# Side-chain preferences of a minibinder against an IclR-ED domain

## The starting interface

The starting design is a 92-residue minibinder against an IclR-ED domain-containing protein from Agrobacterium rosae. All structures and effects on binding come from prediction, so they are informed estimates and not measurements.

Target: MWSTGLPSRSTGPAIIHQVKAFYIRTEGNHLCVVRSRVNRNHSCFVDVGVSVSLSHGGSAASVLQAYSEPDNPLFQDVRENGYSITRGERLRHYASISIPLFDADRTFLGALTISALSVDATNEDFFGFADLLLERFNDPGLRRGLSSGFQD

Starting design: DETLEVAVPTDSGKYVKVEIPVDKDMPIEELKKKKKEEIKEARENGSSVSESSKSSSIKLGAKKAKKLLKKGNFEKIVVIAQILLKLILLNI

Here is the predicted structure of the unmutated complex.
């Protein structure tokens, strides 16, 4: 009975079907400029370089609008938090987190996104991704989205 | 296992898709060099790297591609690709 029946917990969230991407805004659309994927059978994602309307939602669309429409109150929370987390907005079974990226001149470049199957990643997992991404690419704890990119 | 897909703006005004397999056993600086060279070659050769690619006909992206090339933003695309490579190597 005293087999150590407590399982060793796997570290971190399951990464199967995770997609990392960078999006830019083109007028009322966004497009993926760079993407990584592990599962080559992910046909539900639109190919790189294809424009998709921002109206379809999702964390990348929210970040792109928040930092390209600074006066739009609908995205004030995204600007204050420095990230957006959404579930099932663009693709029903996927959840994602996005952060803004800026160049050395503090010019908004686009949205860096991590997407995963919603069943594979909890909100707590995405909060962990937010902390990691912001630590690596933005100054945590200051006025995110309005401060310089990686230099703070 | 993992593949980096890049929409590279070309002189023809279209994006060309470049697929770069990620060898996680290769030292990161060597992998960065290989990736940068592949992206640069795709930009310079336009359609010759991936003429059968179906993503090259994106009209709206084509206008954006010309602006990126004229403004020297190609370096920013390379930097972003390196960031995603780093995320892949960190197994995030």
């Amino acid at each position: 009975m005293w087999s150590t029946g407590l399982p060793s917990r796997s570290t971190g969230p399951a990464i199967i079907h995770q997609v990392k991407a960078f999006y830019i805004r083109t007028e009322g659309n966004h497009l993926c400029v760079v993407r990584s994927r592990v599962n080559r059978n992910h046909s539900c994602f639109v190919d790189v370089g294809v424009s998709v309307s921002l109206s379809h939602g999702g964390s990348a669309a929210s970040v792109l609008q928040a930092y390209s429409e600074p006066d739009n109150p609908l995205f004030q929370d995204v600007r204050e938090n420095g990230y957006s987390i959404t579930r099932g907005e663009r693709l029903r079974h996927y959840a994602s987190i996005s952060i803004p990226l800026f160049d050395a001149d503090r010019t908004f470049l686009g949205a860096l996104t991590i997407s995963a199957l919603s069943v594979d990643a909890t909100n707590e997992d995405f909060f962990g991704f937010a902390d990691l991404l912001l630590e690596r690419f933005n100054d945590p704890g200051l006025r995110r989205g309005l401060s310089s990119g990686f230099q703070d | 296992d993992e593949t980096l897909e890049v929409a590279v703006p070309t002189d023809s005004g279209k994006y060309v898709k470049v697929e770069i397999p990620v060898d996680k056993d290769m030292p990161i600086e060597e992998l960065k060099k290989k990736k940068k060279e592949e992206i640069k070659e795709a930009r310079e050769n336009g359609s010759s790297v991936s003429e059968s690619s179906k993503s090259s006909s994106i009209k709206l992206g084509a206008k954006k591609a010309k602006k990126l090339l004229k403004k020297g933003n190609f370096e920013k695309i390379v930097v972003i690709a390196q960031i995603l490579l780093k995320l892949i190597l960190l197994n995030i």

Binder strand 1 pairs with a target strand, making backbone hydrogen bonds from Thr3, Glu5 and Ala7 to target Arg37, Arg35 and Val33. Binder helix 3 lays Ile80, Ile83, Leu84 and Leu87 across a largely hydrophobic surface that includes target Phe22, Val34, Leu112 and Phe137. Salt bridges join binder Glu2 to target Lys20, Glu5 to Arg35 and Arg37, Lys17 to Asp47, and Lys76 to Asp103.

Each variant is compared with the parent sequence, the best design up to that point. Mutations are always in the binder.

## The helices and the paired strand

Leu90 to Arg, in helix 3, is predicted to be damaging. Leucine only grazes target Arg136, whereas arginine places a second positive charge beside it, so repulsion is the likely cost.

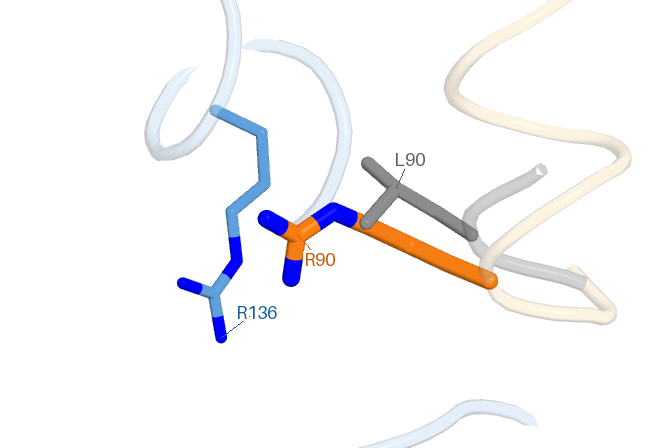
Leu90 to Arg beside target Arg136, with the old side chain gray, the new one orange and the target blue. Throughout, dashed lines are the polar contacts of just the one model drawn; the description keeps to bonds found in a majority of the models.

Lys64 to Leu in helix 2, together with Ile92 to Gln at the C-terminus, scores below the parent sequence. Lys64 has little contact with target Thr26, but Ile92 rests on target Phe129 and hydrogen-bonds through its backbone to Lys20. Neither replacement holds a steady contact, and the pose shifts. Polar glutamine may suit the aromatic partner poorly, though the two mutations cannot be separated.

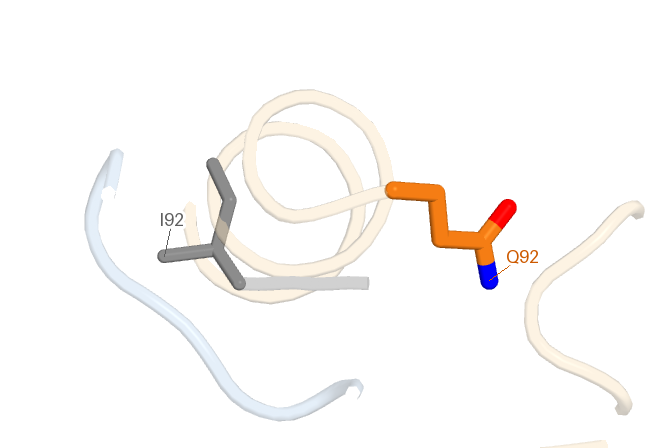
Ile92 to Gln, with the old binder laid onto the new pose and no target residue close enough to draw.

With Glu5 to Lys and Leu87 to Met, the modelled interaction gets much weaker. The model cannot place this variant reliably. Reversing the charge that pairs with target Arg35 and Arg37 is a plausible cause, but methionine could also disturb the fit of Leu87 against target Lys20, Leu112 and Leu133.

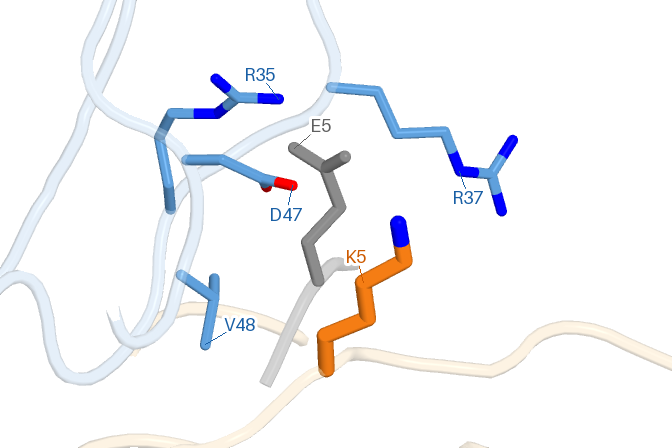
Glu5 to Lys near target Arg35, Arg37, Asp47 and Val48.

Asp1 to Ser with Leu68 to Trp is predicted to be advantageous, and both mutations enter the parent sequence. Position 1 stays at the fringe of target Arg37 and Val38. In helix 2, Leu68 has no lasting contact, while the larger tryptophan reaches target Ile24. Binder Leu60 also gains target Leu31, although Ala7 loses Val48. Added hydrophobic contact probably helps, but neither mutation is tested alone.

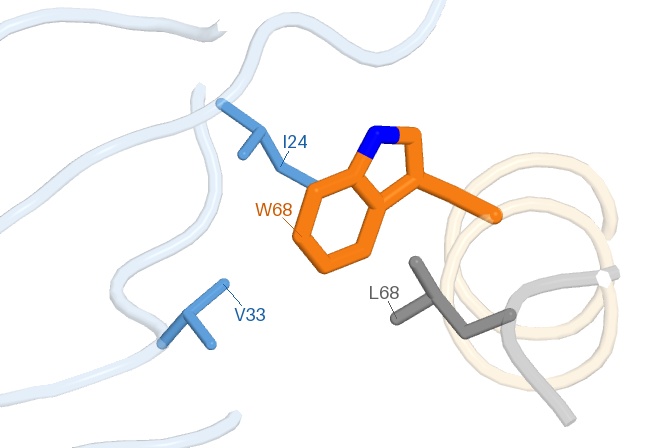
Leu68 to Trp with target Ile24 and Val33.

A variant combining Glu5 to Gly, Lys76 to Met and Lys86 to Ser scores below the parent sequence. Glycine keeps the backbone bond to target Arg35 but gives up the salt bridges to Arg35 and Arg37. Met76 trades the bridge to target Asp103 for contact with Phe22, and position 86 remains peripheral. The pose shifts and binder Glu2 loses its bridge to Lys20, so lost charge pairing may explain the decline.

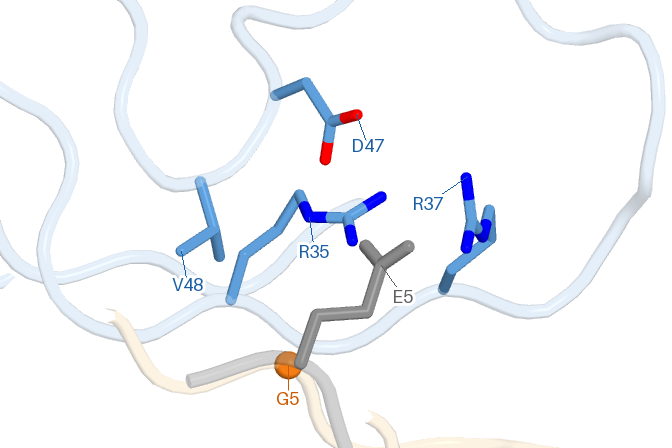
Glu5 to Gly facing target Arg35, Arg37, Asp47 and Val48.

## The second strand and the loops

Glu19 to Asp, in strand 2, makes the modelled interaction much weaker. Neither residue contacts the target steadily. Binder Ile92 loses a backbone bond to target Gln18, but the contacts do not explain so large an effect.

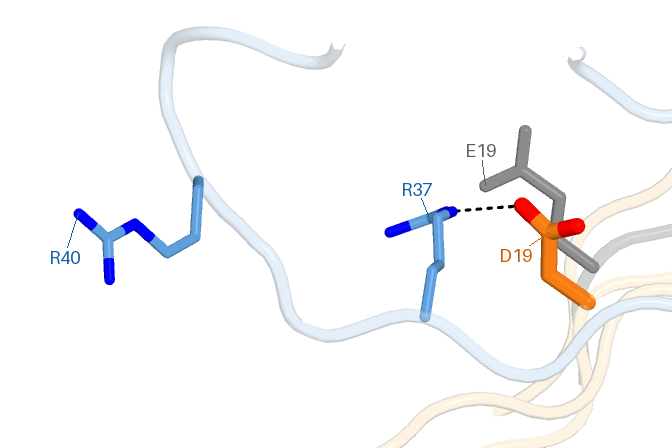
Glu19 to Asp, with target Arg37 and Arg40.

Glu2 to Trp with Ile92 to Asn scores far below the parent sequence. Tryptophan spreads over target Ile16, Ser36, Arg37 and Val38 but cannot form the salt bridge to Lys20. Asn92 loses the contacts with target Phe129 and Leu132 and the backbone bonds to Gln18 and Lys20, and the pose moves. Both ends of the binder thus let go of Lys20, and either loss could matter.

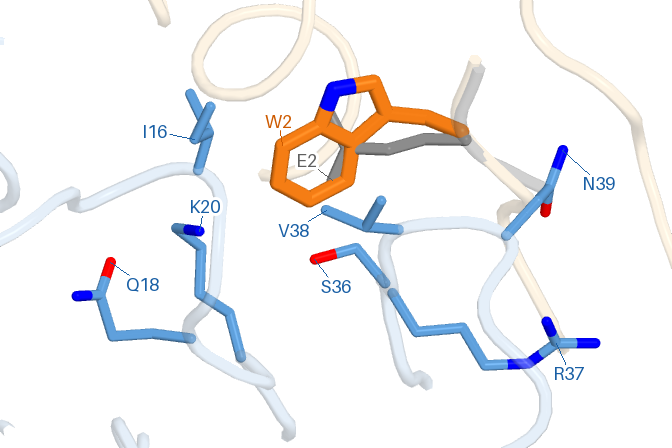
Glu2 to Trp among target Ile16, Lys20, Ser36, Arg37 and Val38.

Ala62 to Ser, in the loop before helix 2, strengthens the modelled interaction and is carried forward. Alanine sits against target Thr26, while serine lightly touches both Thr26 and Glu27. A hydroxyl may suit this polar loop, although no new hydrogen bond appears in this model to account for the gain.

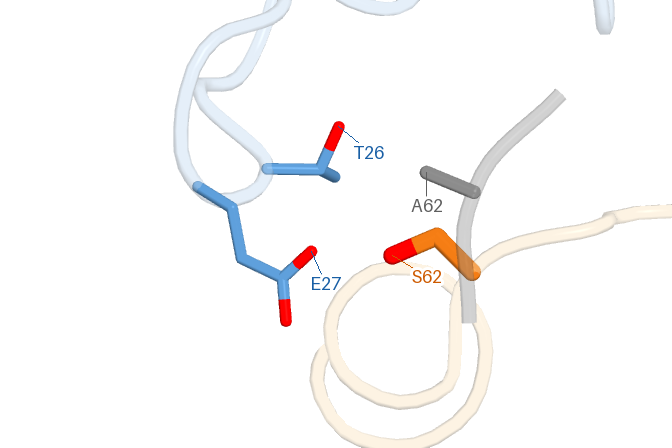
Ala62 to Ser beside target Thr26 and Glu27.

## The edges of the interface

Leu4 to Tyr, in strand 1, is predicted to be severely damaging. Leucine only brushes target Val34 and Arg35, yet with tyrosine the model finds no dependable binding arrangement. Leucine may support the binder's own fold or the seating of the strand, which its target contacts would not reveal.

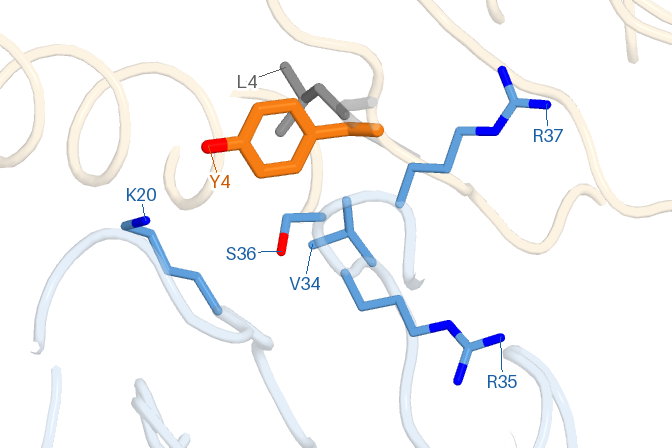
Leu4 to Tyr near target Lys20, Val34, Arg35 and Ser36.

Ile92 to Leu is predicted to be tolerated, with no clear gain, so isoleucine stays. Leucine keeps the contacts with target Phe129 and Leu132, and its backbone bonds to Gln18 as well as Lys20. Either aliphatic shape apparently serves this patch.

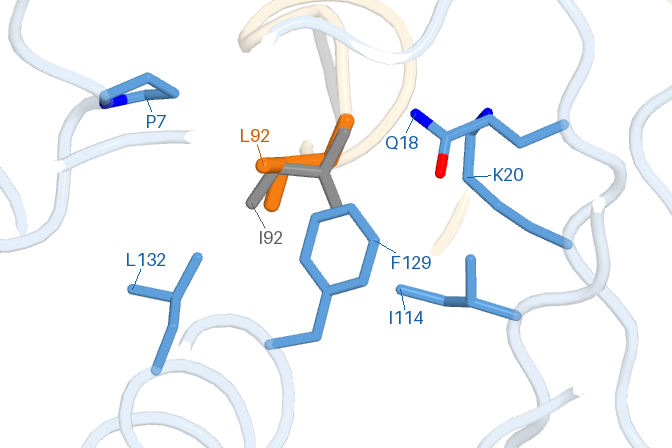
Ile92 to Leu with target Gln18, Lys20, Phe129 and Leu132.

For Ser1 to Trp with Lys64 to Ser, the modelled interaction gets much weaker. Trp1 merely grazes target Val38, and neighbouring binder Glu2 loses contact with Arg37. Lys64 lies against target Thr26 and Glu27; serine keeps Thr26 and hydrogen-bonds to Glu27. An exposed tryptophan or the loss of positive charge near Glu27 could be costly, but these modest changes leave the size of the drop unexplained.

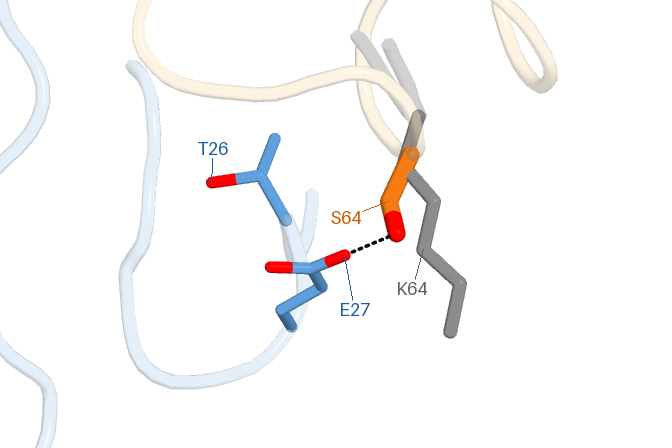
Lys64 to Ser beside target Thr26 and Glu27.

Lys76 to His with Lys86 to Gln, both in helix 3, scores level with the parent sequence and is not kept. Histidine preserves the contact with target Leu109. Glutamine exchanges a faint contact with target Arg136 for a firmer one with Phe150. Neither lysine seems essential in this setting.

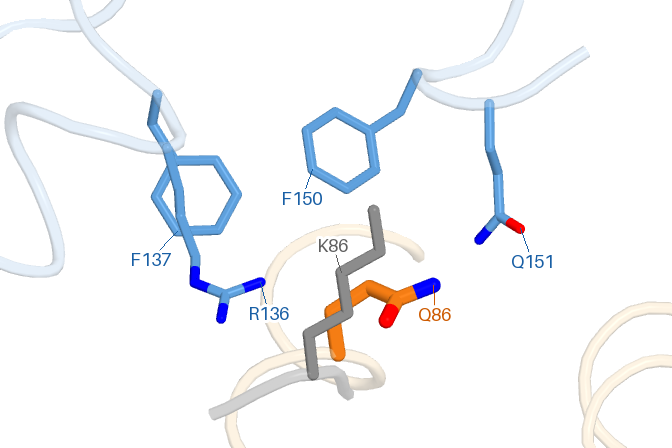
Lys86 to Gln with target Arg136, Phe137 and Phe150.

Leu4 to Ala with Leu90 to Ile scores far below the parent sequence. No trustworthy pose emerges. Leu90 lies against target Arg136 in the parent sequence, so its replacement may contribute. Still, the result resembles that for Tyr4 and suggests that position 4 needs a side chain of about leucine's size.

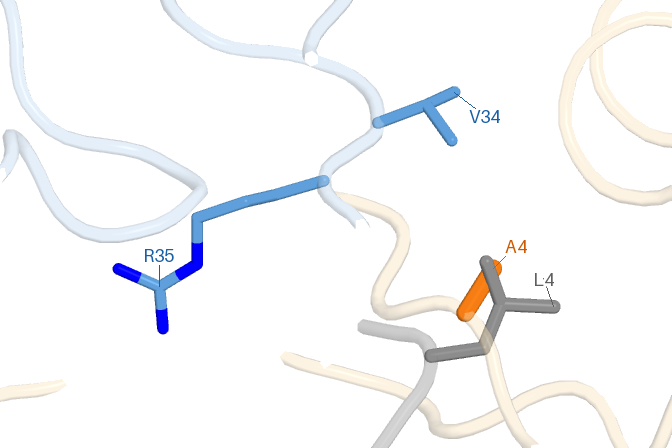
Leu4 to Ala near target Val34 and Arg35.

## Helix 3 and strand 1

Together, Ala7 to Leu, Lys86 to Tyr and Leu90 to Asn are predicted to be advantageous, and all three join the parent sequence. Leu7 retains the backbone bond and side-chain contact with target Val33. Where Lys86 only skims target Arg136, tyrosine lies against Arg136, Phe137 and Phe150. Asn90 leaves Arg136 and lightly touches target Pro7, while binder Val79 gains Leu146. An aromatic ring suits both arginine and phenylalanine partners, making Tyr86 a plausible contributor, though its effect is not isolated.

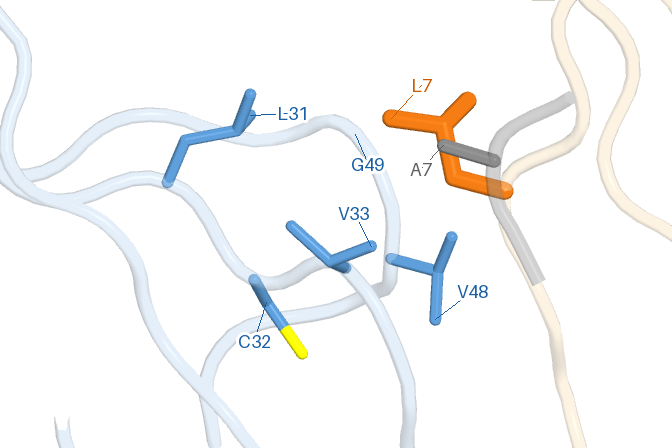
Ala7 to Leu with target Leu31, Val33 and Val48.

The combination of Leu7 to Ile, Ile83 to Gln and Ile92 to Val is predicted to be roughly neutral and is not adopted. Ile7 holds target Val33 as before. Gln83 gives up target Leu112 and Leu146 but keeps Phe137, touches Leu142 and hydrogen-bonds to Arg136. The shorter Val92 retains Phe129 and the backbone bond to Lys20, losing Pro7, Gln18 and Leu132. New contacts may offset the lost ones.

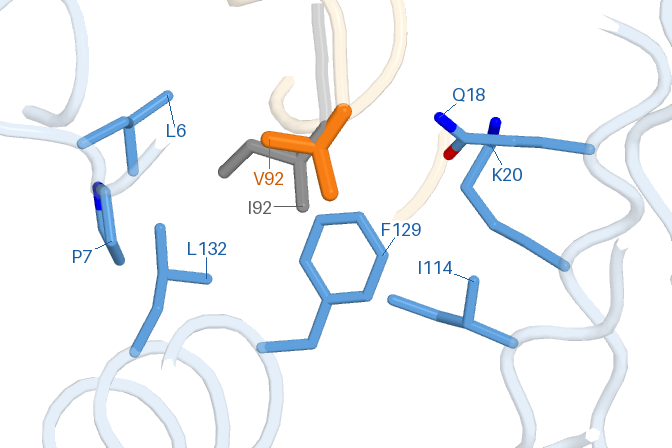
Ile92 to Val with target Pro7, Lys20, Phe129 and Leu132.

Lys17 to Arg, Leu84 to Val and Tyr86 to Phe leave the modelled interaction about unchanged, and the parent sequence stands. Arg17 keeps target Val48 but loses the salt bridge to Asp47. Val84 retains only Val34, and Phe86 only Phe137, while binder Leu87 gains target Leu112. Some of the lost contacts therefore appear dispensable.

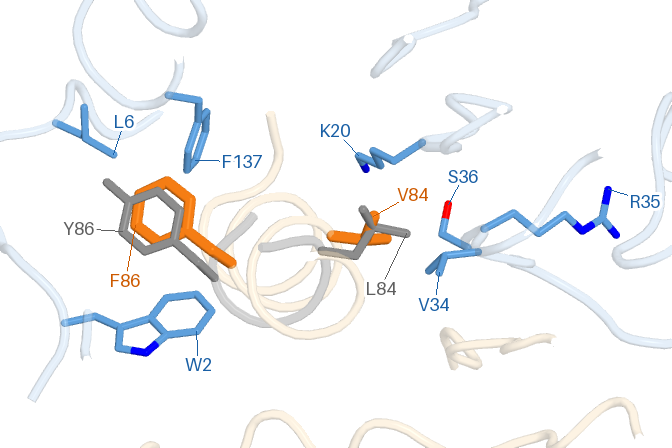
Leu84 to Val and Tyr86 to Phe, with target Lys20, Val34, Arg35 and Phe137.

Leu4 to Asn with Tyr86 to Trp scores below the parent sequence. Asn4 adds a hydrogen bond to target Ser36, but binder Glu2 loses its bridge to Lys20 and Val6 loses Val34. Trp86 keeps target Arg136 while missing Phe137 and Phe150. An unsettled strand, an oversized ring or both could be responsible.

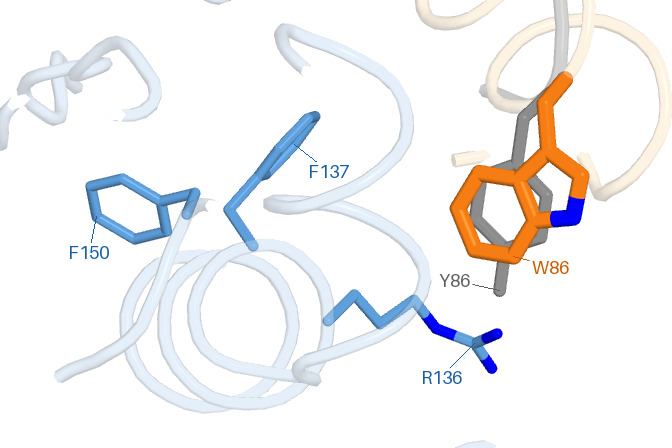
Tyr86 to Trp with target Arg136, Phe137 and Phe150.

## What the target favors

The best design carries Asp1 to Ser, Ala7 to Leu, Ala62 to Ser, Leu68 to Trp, Lys86 to Tyr and Leu90 to Asn. It scores far above the starting design, and its interface is predicted with confidence.

Best design: SETLEVLVPTDSGKYVKVEIPVDKDMPIEELKKKKKEEIKEARENGSSVSESSKSSSIKLGSKKAKKWLKKGNFEKIVVIAQILLYLILNNI

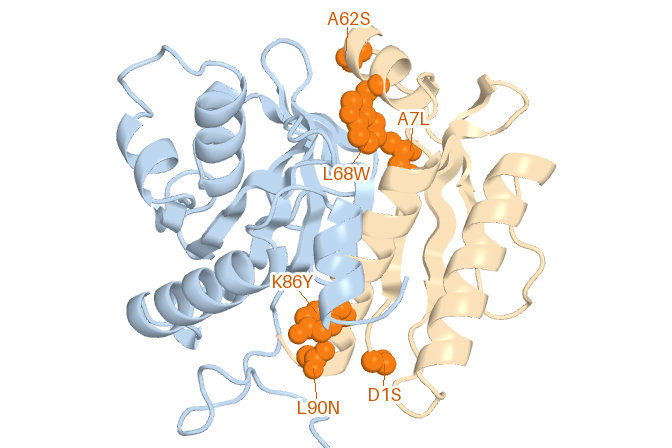
The final complex, with the target pale blue, the binder pale orange and side chains that differ from the start as orange spheres.

The predictions favor a binder strand paired with target residues 33 to 37, with glutamates at positions 2 and 5 facing target Lys20, Arg35 and Arg37, and leucine at position 4. Helix 3 supplies a largely aliphatic face through positions 80, 83, 84 and 87, though Gln83 and Val84 are each tolerated in combination with other mutations. Position 92 favors isoleucine, leucine or valine against target Phe129.

Around this core, the predictions favor serine at 62 near target Thr26 and Glu27. Tryptophan at 68 against target Ile24 and tyrosine at 86 against Arg136, Phe137 and Phe150 also look useful, with the caveat that both arrive alongside other mutations.

The clearest changes to avoid are arginine at 90, tyrosine at 4 and aspartate at 19, the last two despite little direct contact with the target. Combined variants also argue against removing the negative charge at 2 or 5, other replacements of Leu4, a polar residue at 92, and replacing Lys64.